The target is a chorismate mutase domain-containing protein, and the sequence used here may represent only one of its domains.

Target sequence: MRLDEIQSKTPVSDITKDIAFDKSLYQKVIKIINKRIKLGDLGAGAAKRSVIKRWKTGDRIAQGYNADLSKINLSISDVLK

The binder is a nanobody (VHH) of 126 residues.

Starting design: EVQLVESGGGLVQAGDSLRLSCTASGRTSRIVSRAWFRQAPGKEREFVSVINEIEETTDYADSVRGRFSISADSAKNTVYLQMNSLKPEDTAVYYCAVTNEFDLEEARDPRAMDHWGQGTQVTVSS

Computed backbone of the complex, before any changes:
């Protein structure tokens, strides 16, 4: 999530509701979490399990994934860079 | 609904190589892992190899480790099995299968597979 989108007072849920979470983005998310696990970041393992479960149950909306990533100080916008 | 089409099977001699292909079509966005299983006459279907295409990790049955290599081309929705140094005991029908299972250890179990191909015959003569 870009800072200027938050500062425009657009509700975060409205922005993330419109973002599709496809397989390509899923792969990028898993790879960045794996890097955090190798660095020893606490919580990265739990974030990985949450993301895997969310994908397996069919969630294709970025909002939940962004929440999972925020627990390790990441966002979908960080993954998209 | 996913359709899987295997190809590349045939009759070869011991020591030869073959490459199997399996192309998926339909609702493939849920595929996380792709696997090869095989079934010889009178035997149960057994695990051969699996790839998690999200993490790009692989696993192999001990009987094929070092001889077989699994790979995937996500753009073509295709998984390959390169089979080198083939032995008569490799003779079987080879099945492609796919699953949304992320864990490779769980994906060794045929009960974890969501969709199966029709199979392709590989026969290795002495």
């Amino acid at each position: 999530m870009r800072l200027d989108e938050i500062q425009s007072k657009t509700p975060v849920s409205d922005i993330t509701k419109d973002i599709a979470f496809d397989k390509s983005l899923y792969q990028k998310v898993i790879k960045i979490i794996n890097k955090r696990i190798k660095l020893g970041d606490l919580g990265a393992g739990a974030a990985k399990r949450s993301v895997i479960k969310r994908w397996k149950t069919g969630d294709r909306i970025a909002q939940g994934y962004n929440a999972d990533l925020s627990k390790i100080n990441l966002s979908i916008s960080d993954v998209l860079k | 609904e996913v359709q899987l089409v295997e190809s590349g099977g045939g009759l070869v001699q011991a020591g030869d190589s073959l490459r199997l292909s399996c192309t998926a079509s339909g609702r493939t966005s849920r595929i996380v892992s792709r696997a090869w299983f095989r079934q010889a006459p009178g035997k149960e279907r057994e695990f051969v190899s699996v790839i998690n295409e999200i993490e790009e990790t692989t696993d192999y049955a001990d009987s094929v480790r070092g001889r077989f290599s699994i790979s995937a081309d996500s753009a073509k929705n295709t998984v390959y099995l390169q089979m080198n140094s083939l032995k008569p005991e490799d003779t079987a029908v080879y099945y492609c299968a796919v699953t949304n299972e992320f864990d490779l250890e769980e994906a060794r179990d045929p009960r974890a597979m969501d969709h199966w191909g029709q199979g392709t015959q590989v026969t290795v003569s002495s």

Residues are numbered sequentially along each chain, without an antibody numbering scheme. The site on the target is largely helical, comprising Lys23, Tyr26, Gln27, Ile30, Lys31, Asn34, Lys48, Ile52, Trp55 and Lys56, together with Arg60 in a loop. All structures and binding outcomes described here are computational estimates, and none has been measured. Each variant is compared with its parent, the best design up to that point.

## I31Q in CDR1

Binder Ile31 hydrogen-bonds through its backbone to target Lys23. If I31Q is introduced, the predicted result is a large impairment of binding. The variant cannot be placed reliably on the target. Since glutamine has the same backbone, the isoleucine side chain may be needed to hold the loop in shape.

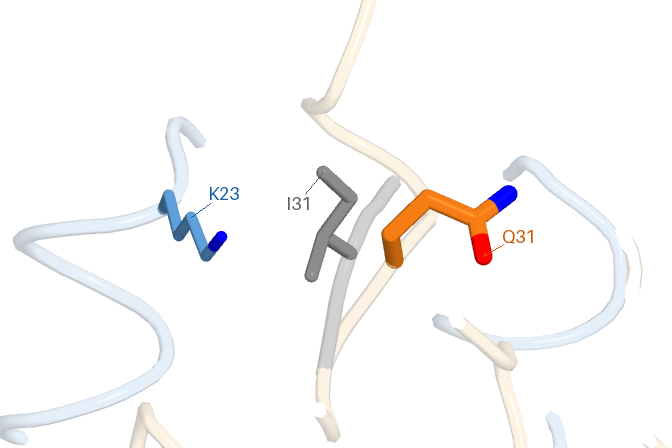
I31Q with the variant laid onto the parent's pose, showing the old side chain in gray, the new one in orange and target Lys23 in blue. Throughout, dashed lines are the polar contacts of just the one model drawn; the discussion ignores those that don't recur across predictions.

## E106D in CDR3

Binder Glu106 has no stable contact with the target. Shortening it by E106D is predicted to strengthen binding. Asp106 makes no stable contact either, and binder Glu56 loses its hydrogen bond to target Gln27, so the contacts do not explain the gain. This variant becomes the parent.

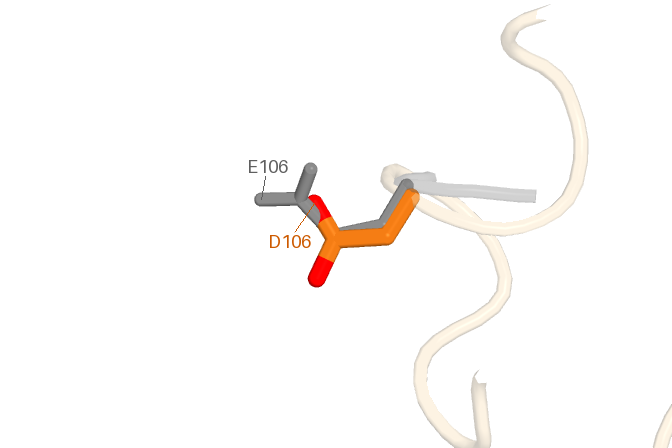
E106D, with no target residue near enough to be drawn.

## R30S in CDR1

Binder Arg30 lies close to another positive charge, target Arg60. Adding R30S should make predicted binding tighter. Ser30 only grazes target Trp55 and Arg60, while binder Ile54 regains a backbone hydrogen bond to target Gln27 seen in the starting design. Relief of charge repulsion is the likely benefit. The parent now carries R30S/E106D.

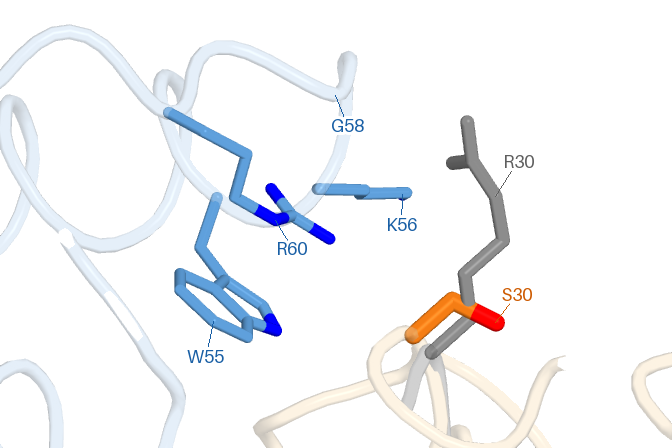
R30S beside target Trp55, Lys56, Gly58 and Arg60.

## V32M in CDR1

Binder Val32 makes marginal contact with target Trp55. Set against the parent, the V32M variant is computed to be a much weaker binder. No dependable model of the complex emerges, which suggests that a side chain longer than the compact, β-branched valine is poorly accommodated.

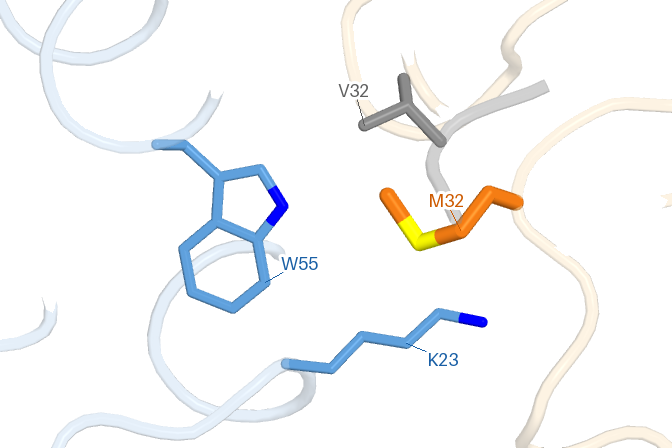
V32M with target Lys23 and Trp55.

## S29A in CDR1

Binder Ser29 lightly touches target Lys23, Trp55 and Arg60. With S29A, essentially no change in binding is predicted. Ala29 forms a backbone hydrogen bond to target Trp55 without evident benefit, and the serine hydroxyl appears dispensable. The parent keeps Ser29.

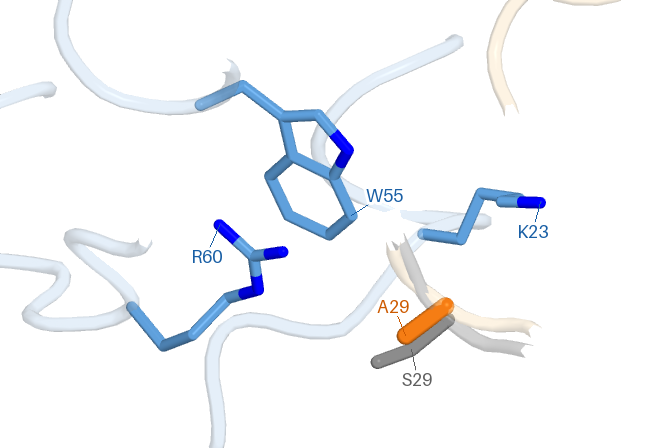
S29A among target Lys23, Trp55 and Arg60.

## V32L in CDR1

V32L adds one carbon to binder Val32, which just reaches target Trp55. The substitution greatly weakens modelled binding. Yet Leu32 packs against target Tyr26 and Trp55, binder Glu55 gains contact with target Ile30, and binder Phe102 meets target Tyr26. These additions do not account for the loss; as with methionine, the extra bulk may disturb the seating of the loops.

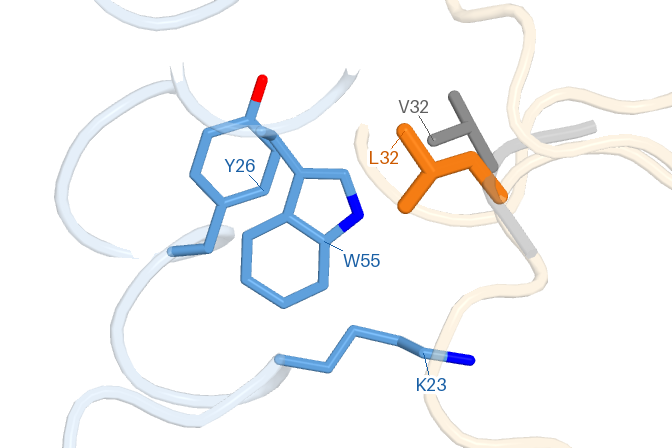
V32L with target Lys23, Tyr26 and Trp55.

## F102M in CDR3

Binder Phe102 rests against target Ile30, Lys48 and Ile52. Adding F102M is expected to make binding much weaker. Met102 keeps both isoleucine contacts but exchanges Lys48 for target Tyr26, and binder Glu55 now packs against target Ile30. A flexible chain probably cannot cover this hydrophobic patch as a broad, rigid ring does.

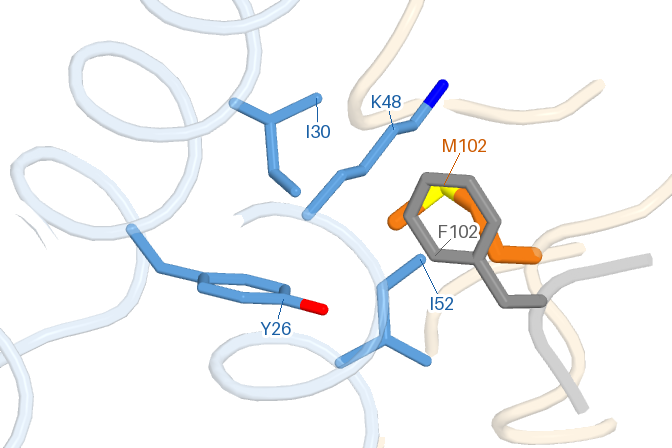
F102M against target Tyr26, Ile30, Lys48 and Ile52.

## E55L in CDR2

Binder Glu55 forms a hydrogen bond with target Asn34 and a salt bridge with target Lys48. The E55L variant is predicted to bind far more weakly than the parent. Its position on the target becomes uncertain, plausibly because a hydrocarbon side chain can provide neither polar interaction.

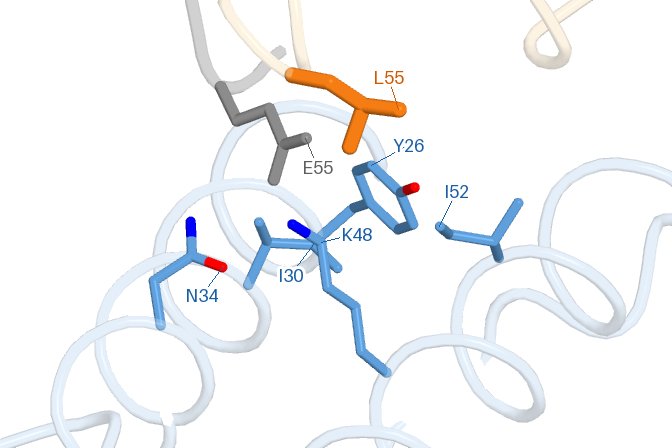
E55L near target Tyr26, Ile30, Asn34, Lys48 and Ile52.

## E55H in CDR2

E55H puts an imidazole in place of the same binder carboxylate, the partner of target Asn34 and Lys48. The computed result is a severe impairment of binding, with no reliable docked structure. Histidine can form hydrogen bonds but lacks a negative charge, so polarity alone seems insufficient.

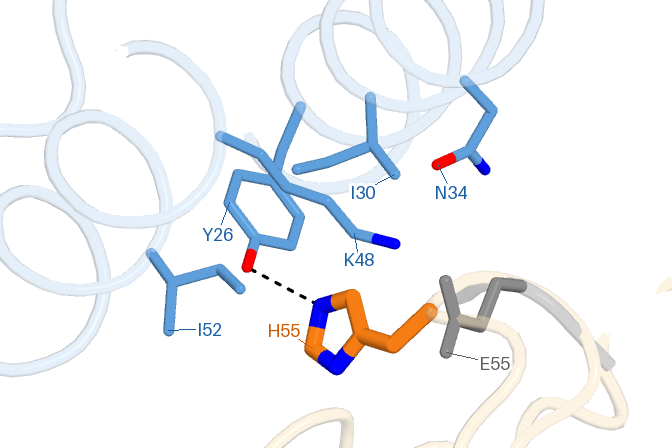
E55H near target Tyr26, Ile30, Asn34, Lys48 and Ile52.

## R34M in CDR1

Binder Arg34 sits near the similarly charged target Lys23. R34M leaves predicted binding about as it is. Met34 has no persistent target contact. This pairing of like charges apparently costs little, perhaps because binder Glu53 already offsets the lysine through a salt bridge. Arg34 is retained.

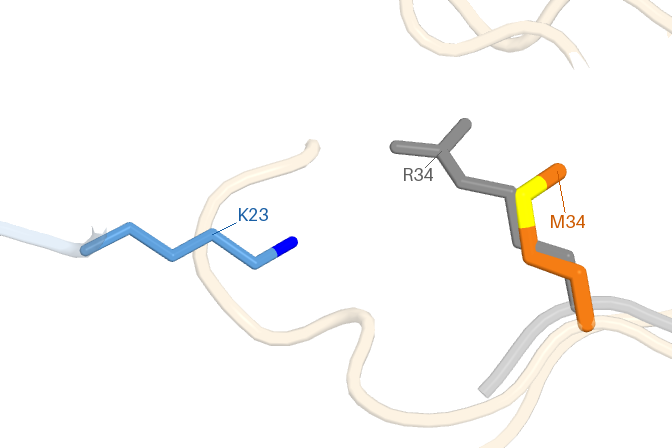
R34M with target Lys23.

## I54L in CDR2

Binder Ile54 packs against target Lys23, Tyr26, Gln27 and Ile30, and its backbone hydrogen-bonds to Gln27. Adding I54L should make predicted binding far weaker. The model no longer settles on a trustworthy arrangement. Leucine matches isoleucine in size and hydrophobicity but branches one carbon further out, which points to a requirement for shape.

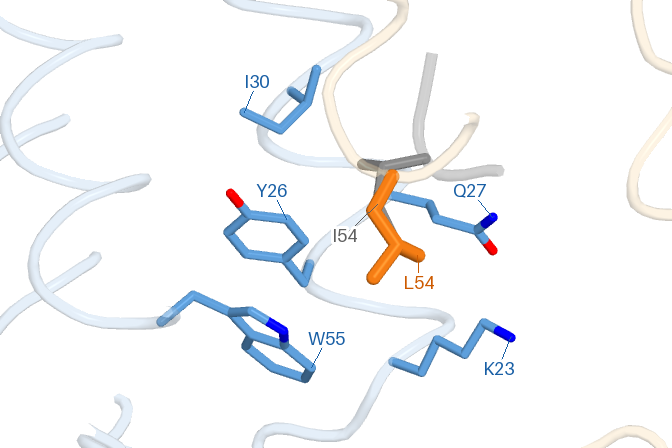
I54L with target Lys23, Tyr26, Gln27, Ile30 and Trp55.

## I54A in CDR2

I54A trims binder Ile54 to a methyl group where it meets target Lys23, Tyr26, Gln27 and Ile30. The variant is modelled as a much weaker binder than the parent, and its placement is unresolved. Together with leucine, this suggests that both the volume and the branching of isoleucine matter.

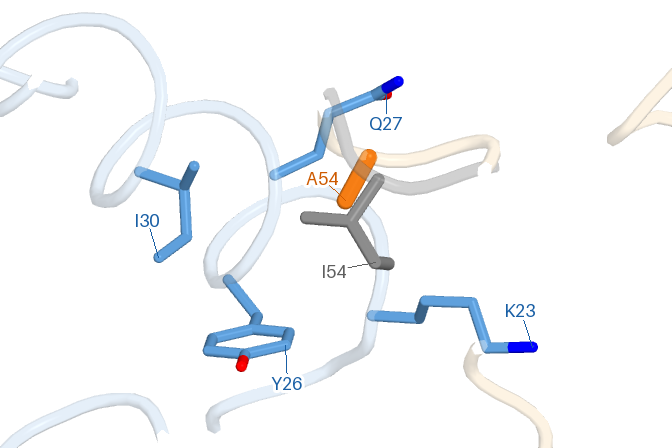
I54A with the variant laid onto the parent's pose, beside target Lys23, Tyr26, Gln27 and Ile30.

## N100D in CDR3

In the parent, binder Asn100 hydrogen-bonds to the backbone of target Lys56. If N100D is introduced, a large loss of binding is predicted. Asp100 holds no stable contact with the target. The asparagine amide probably donates its hydrogen bond to a backbone carbonyl, which a carboxylate cannot do despite its similar size.

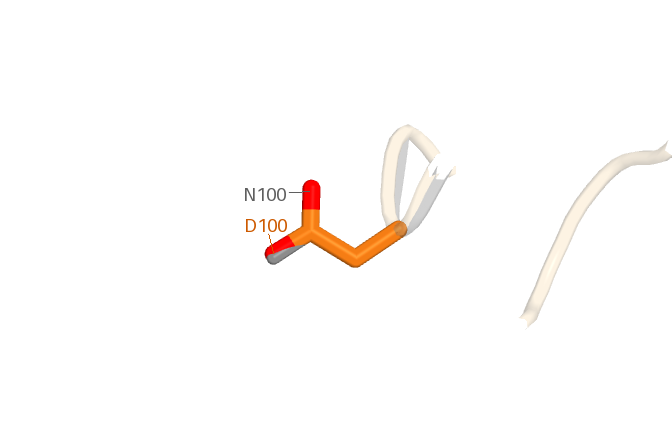
N100D with the parent laid onto the variant's pose and no target residue near enough to be drawn.

## N100R in CDR3

N100R replaces binder Asn100, the partner of the target Lys56 backbone, with a long cationic residue. It sharply weakens computed binding and leaves the binder without a well-defined position. Arginine can donate hydrogen bonds, but its reach and charge are likely unsuitable beside a lysine. Both results at this position favor a short, neutral amide.

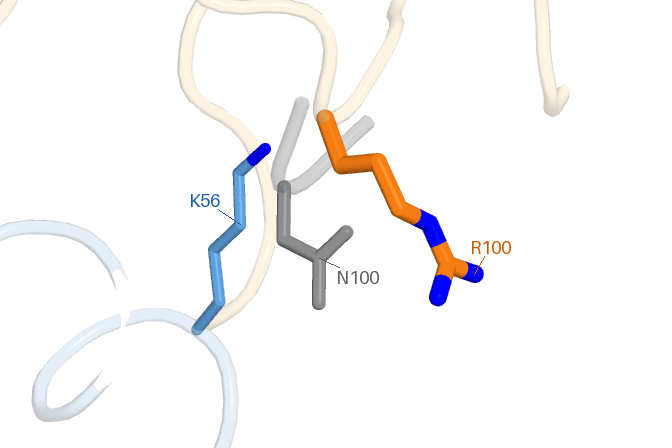
N100R with target Lys56.

## M113L in CDR3

Binder Met113 makes no lasting contact with the target. Adding M113L is expected to make little or no difference to binding. Leu113 also stays clear of the target, consistent with a conservative exchange outside the interface. The parent keeps Met113.

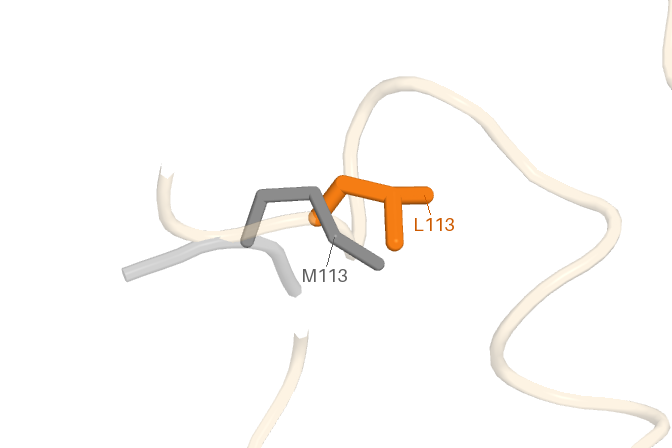
M113L, with no target residue near enough to be drawn.

## I31G in CDR1

I31G removes the side chain of binder Ile31, whose backbone bonds to target Lys23. Relative to the parent, this variant is a far weaker binder in the prediction, and no convincing complex is obtained. Glycine adds flexibility and, like glutamine, lacks the branched hydrophobic group that may support the loop.

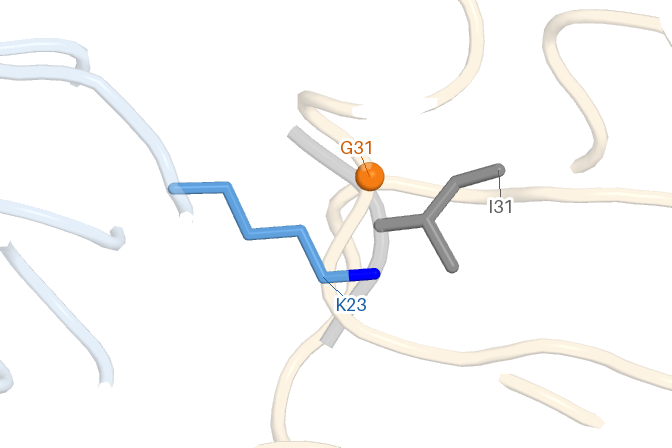
I31G with target Lys23.

## F102K in CDR3

F102K replaces the ring of binder Phe102, which covers target Ile30, Lys48 and Ile52. The predicted effect on binding is a major impairment, and the variant cannot be docked with confidence. Lysine presumably sacrifices the aromatic packing while bringing a positive charge toward target Lys48.

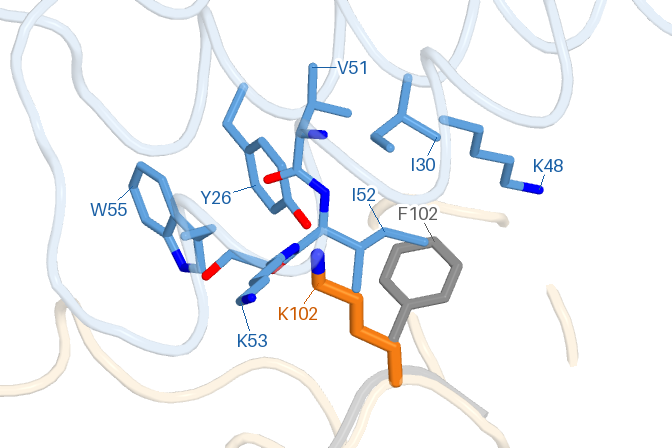
F102K with the variant laid onto the parent's pose, near target Tyr26, Ile30, Lys48, Val51, Ile52, Lys53 and Trp55.

## S30A in CDR1

Binder Ser30 brushes target Trp55 and Arg60. S30A leaves modelled binding essentially unchanged. Ala30 makes the same light contacts, which suggests that the earlier gain came from removing arginine and owed little to the serine hydroxyl. Ser30 stays in the parent.

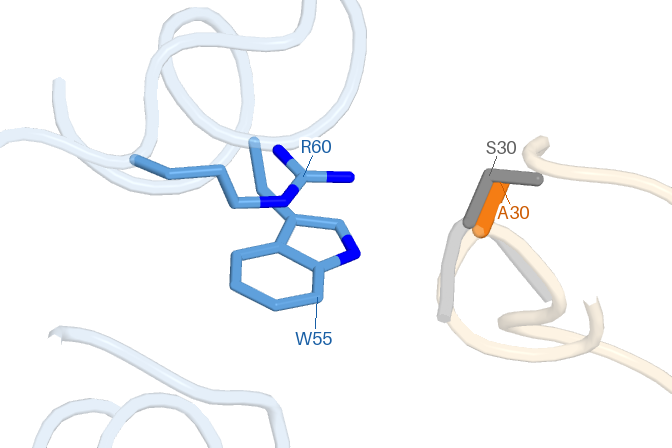
S30A beside target Trp55 and Arg60.

## F102S in CDR3

F102S puts a small polar residue where binder Phe102 meets target Ile30, Lys48 and Ile52. This should make predicted binding much weaker. The binding mode becomes indeterminate, probably because serine leaves the hydrophobic patch uncovered. Like methionine and lysine, it fails to stand in for the ring.

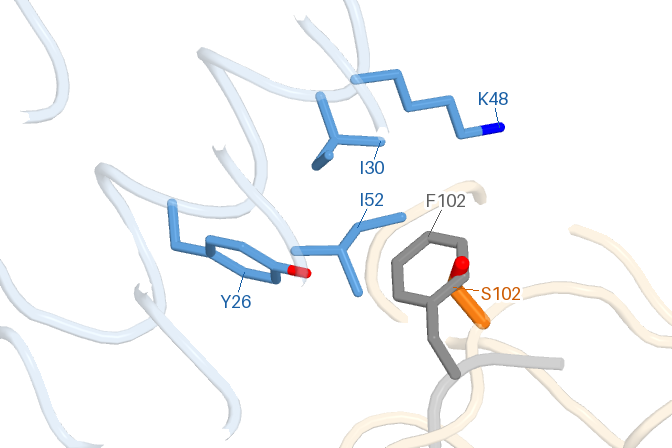
F102S near target Tyr26, Ile30, Lys48 and Ile52.

## The resulting design and its interface

The best design overall is R30S/E106D. It is predicted to bind far better than the starting design, and its interface is modelled with confidence.

Final design: EVQLVESGGGLVQAGDSLRLSCTASGRTSSIVSRAWFRQAPGKEREFVSVINEIEETTDYADSVRGRFSISADSAKNTVYLQMNSLKPEDTAVYYCAVTNEFDLEDARDPRAMDHWGQGTQVTVSS

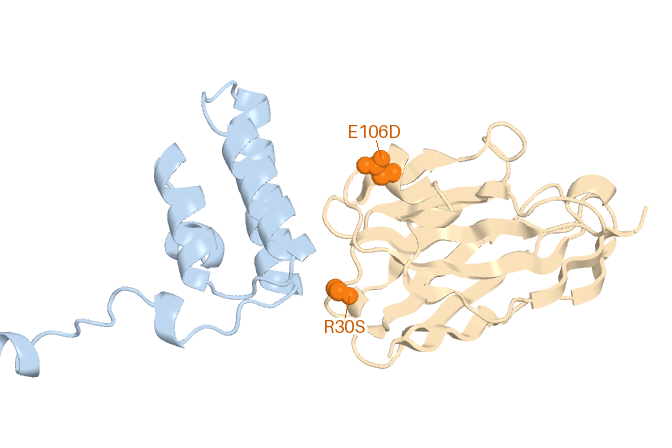
The final complex, with the target in pale blue, the binder in pale orange and the side chains that differ from the start as orange spheres.

The predictions favor a binder that fits the target's hydrophobic surface closely and meets the surrounding lysines with acidic residues. Binder positions 54 and 102 carry the packing. The first calls for β-branched isoleucine against target Lys23, Tyr26, Gln27 and Ile30, and the second for the phenylalanine ring against target Ile30, Lys48 and Ile52. Even hydrophobic replacements of similar size fare poorly.

Among the polar contacts, the predictions favor a carboxylate at binder position 55, facing target Asn34 and Lys48, and a neutral amide at binder position 100, facing the backbone of target Lys56. Binder Glu53, Glu56 and Glu101 form salt bridges with target Lys23, Lys31 and Lys56, respectively, although their individual contributions are untested. In CDR1, the backbones of binder Thr28 and Ile31 bond to target Lys23, and the preferred side chains are isoleucine at 31, compact valine at 32 and a small neutral residue at 30. Aspartate is favored over glutamate at binder position 106 for reasons the contacts do not reveal, while positions 29, 34 and 113 tolerate the substitutions tried.

The predictions argue against arginine at binder position 30, extra bulk at 32, either charge at 100, and loss of the acid at 55 or the ring at 102. They also caution against judging a substitution by the contacts it adds, since a variant can touch more of this target and still be predicted to bind less well.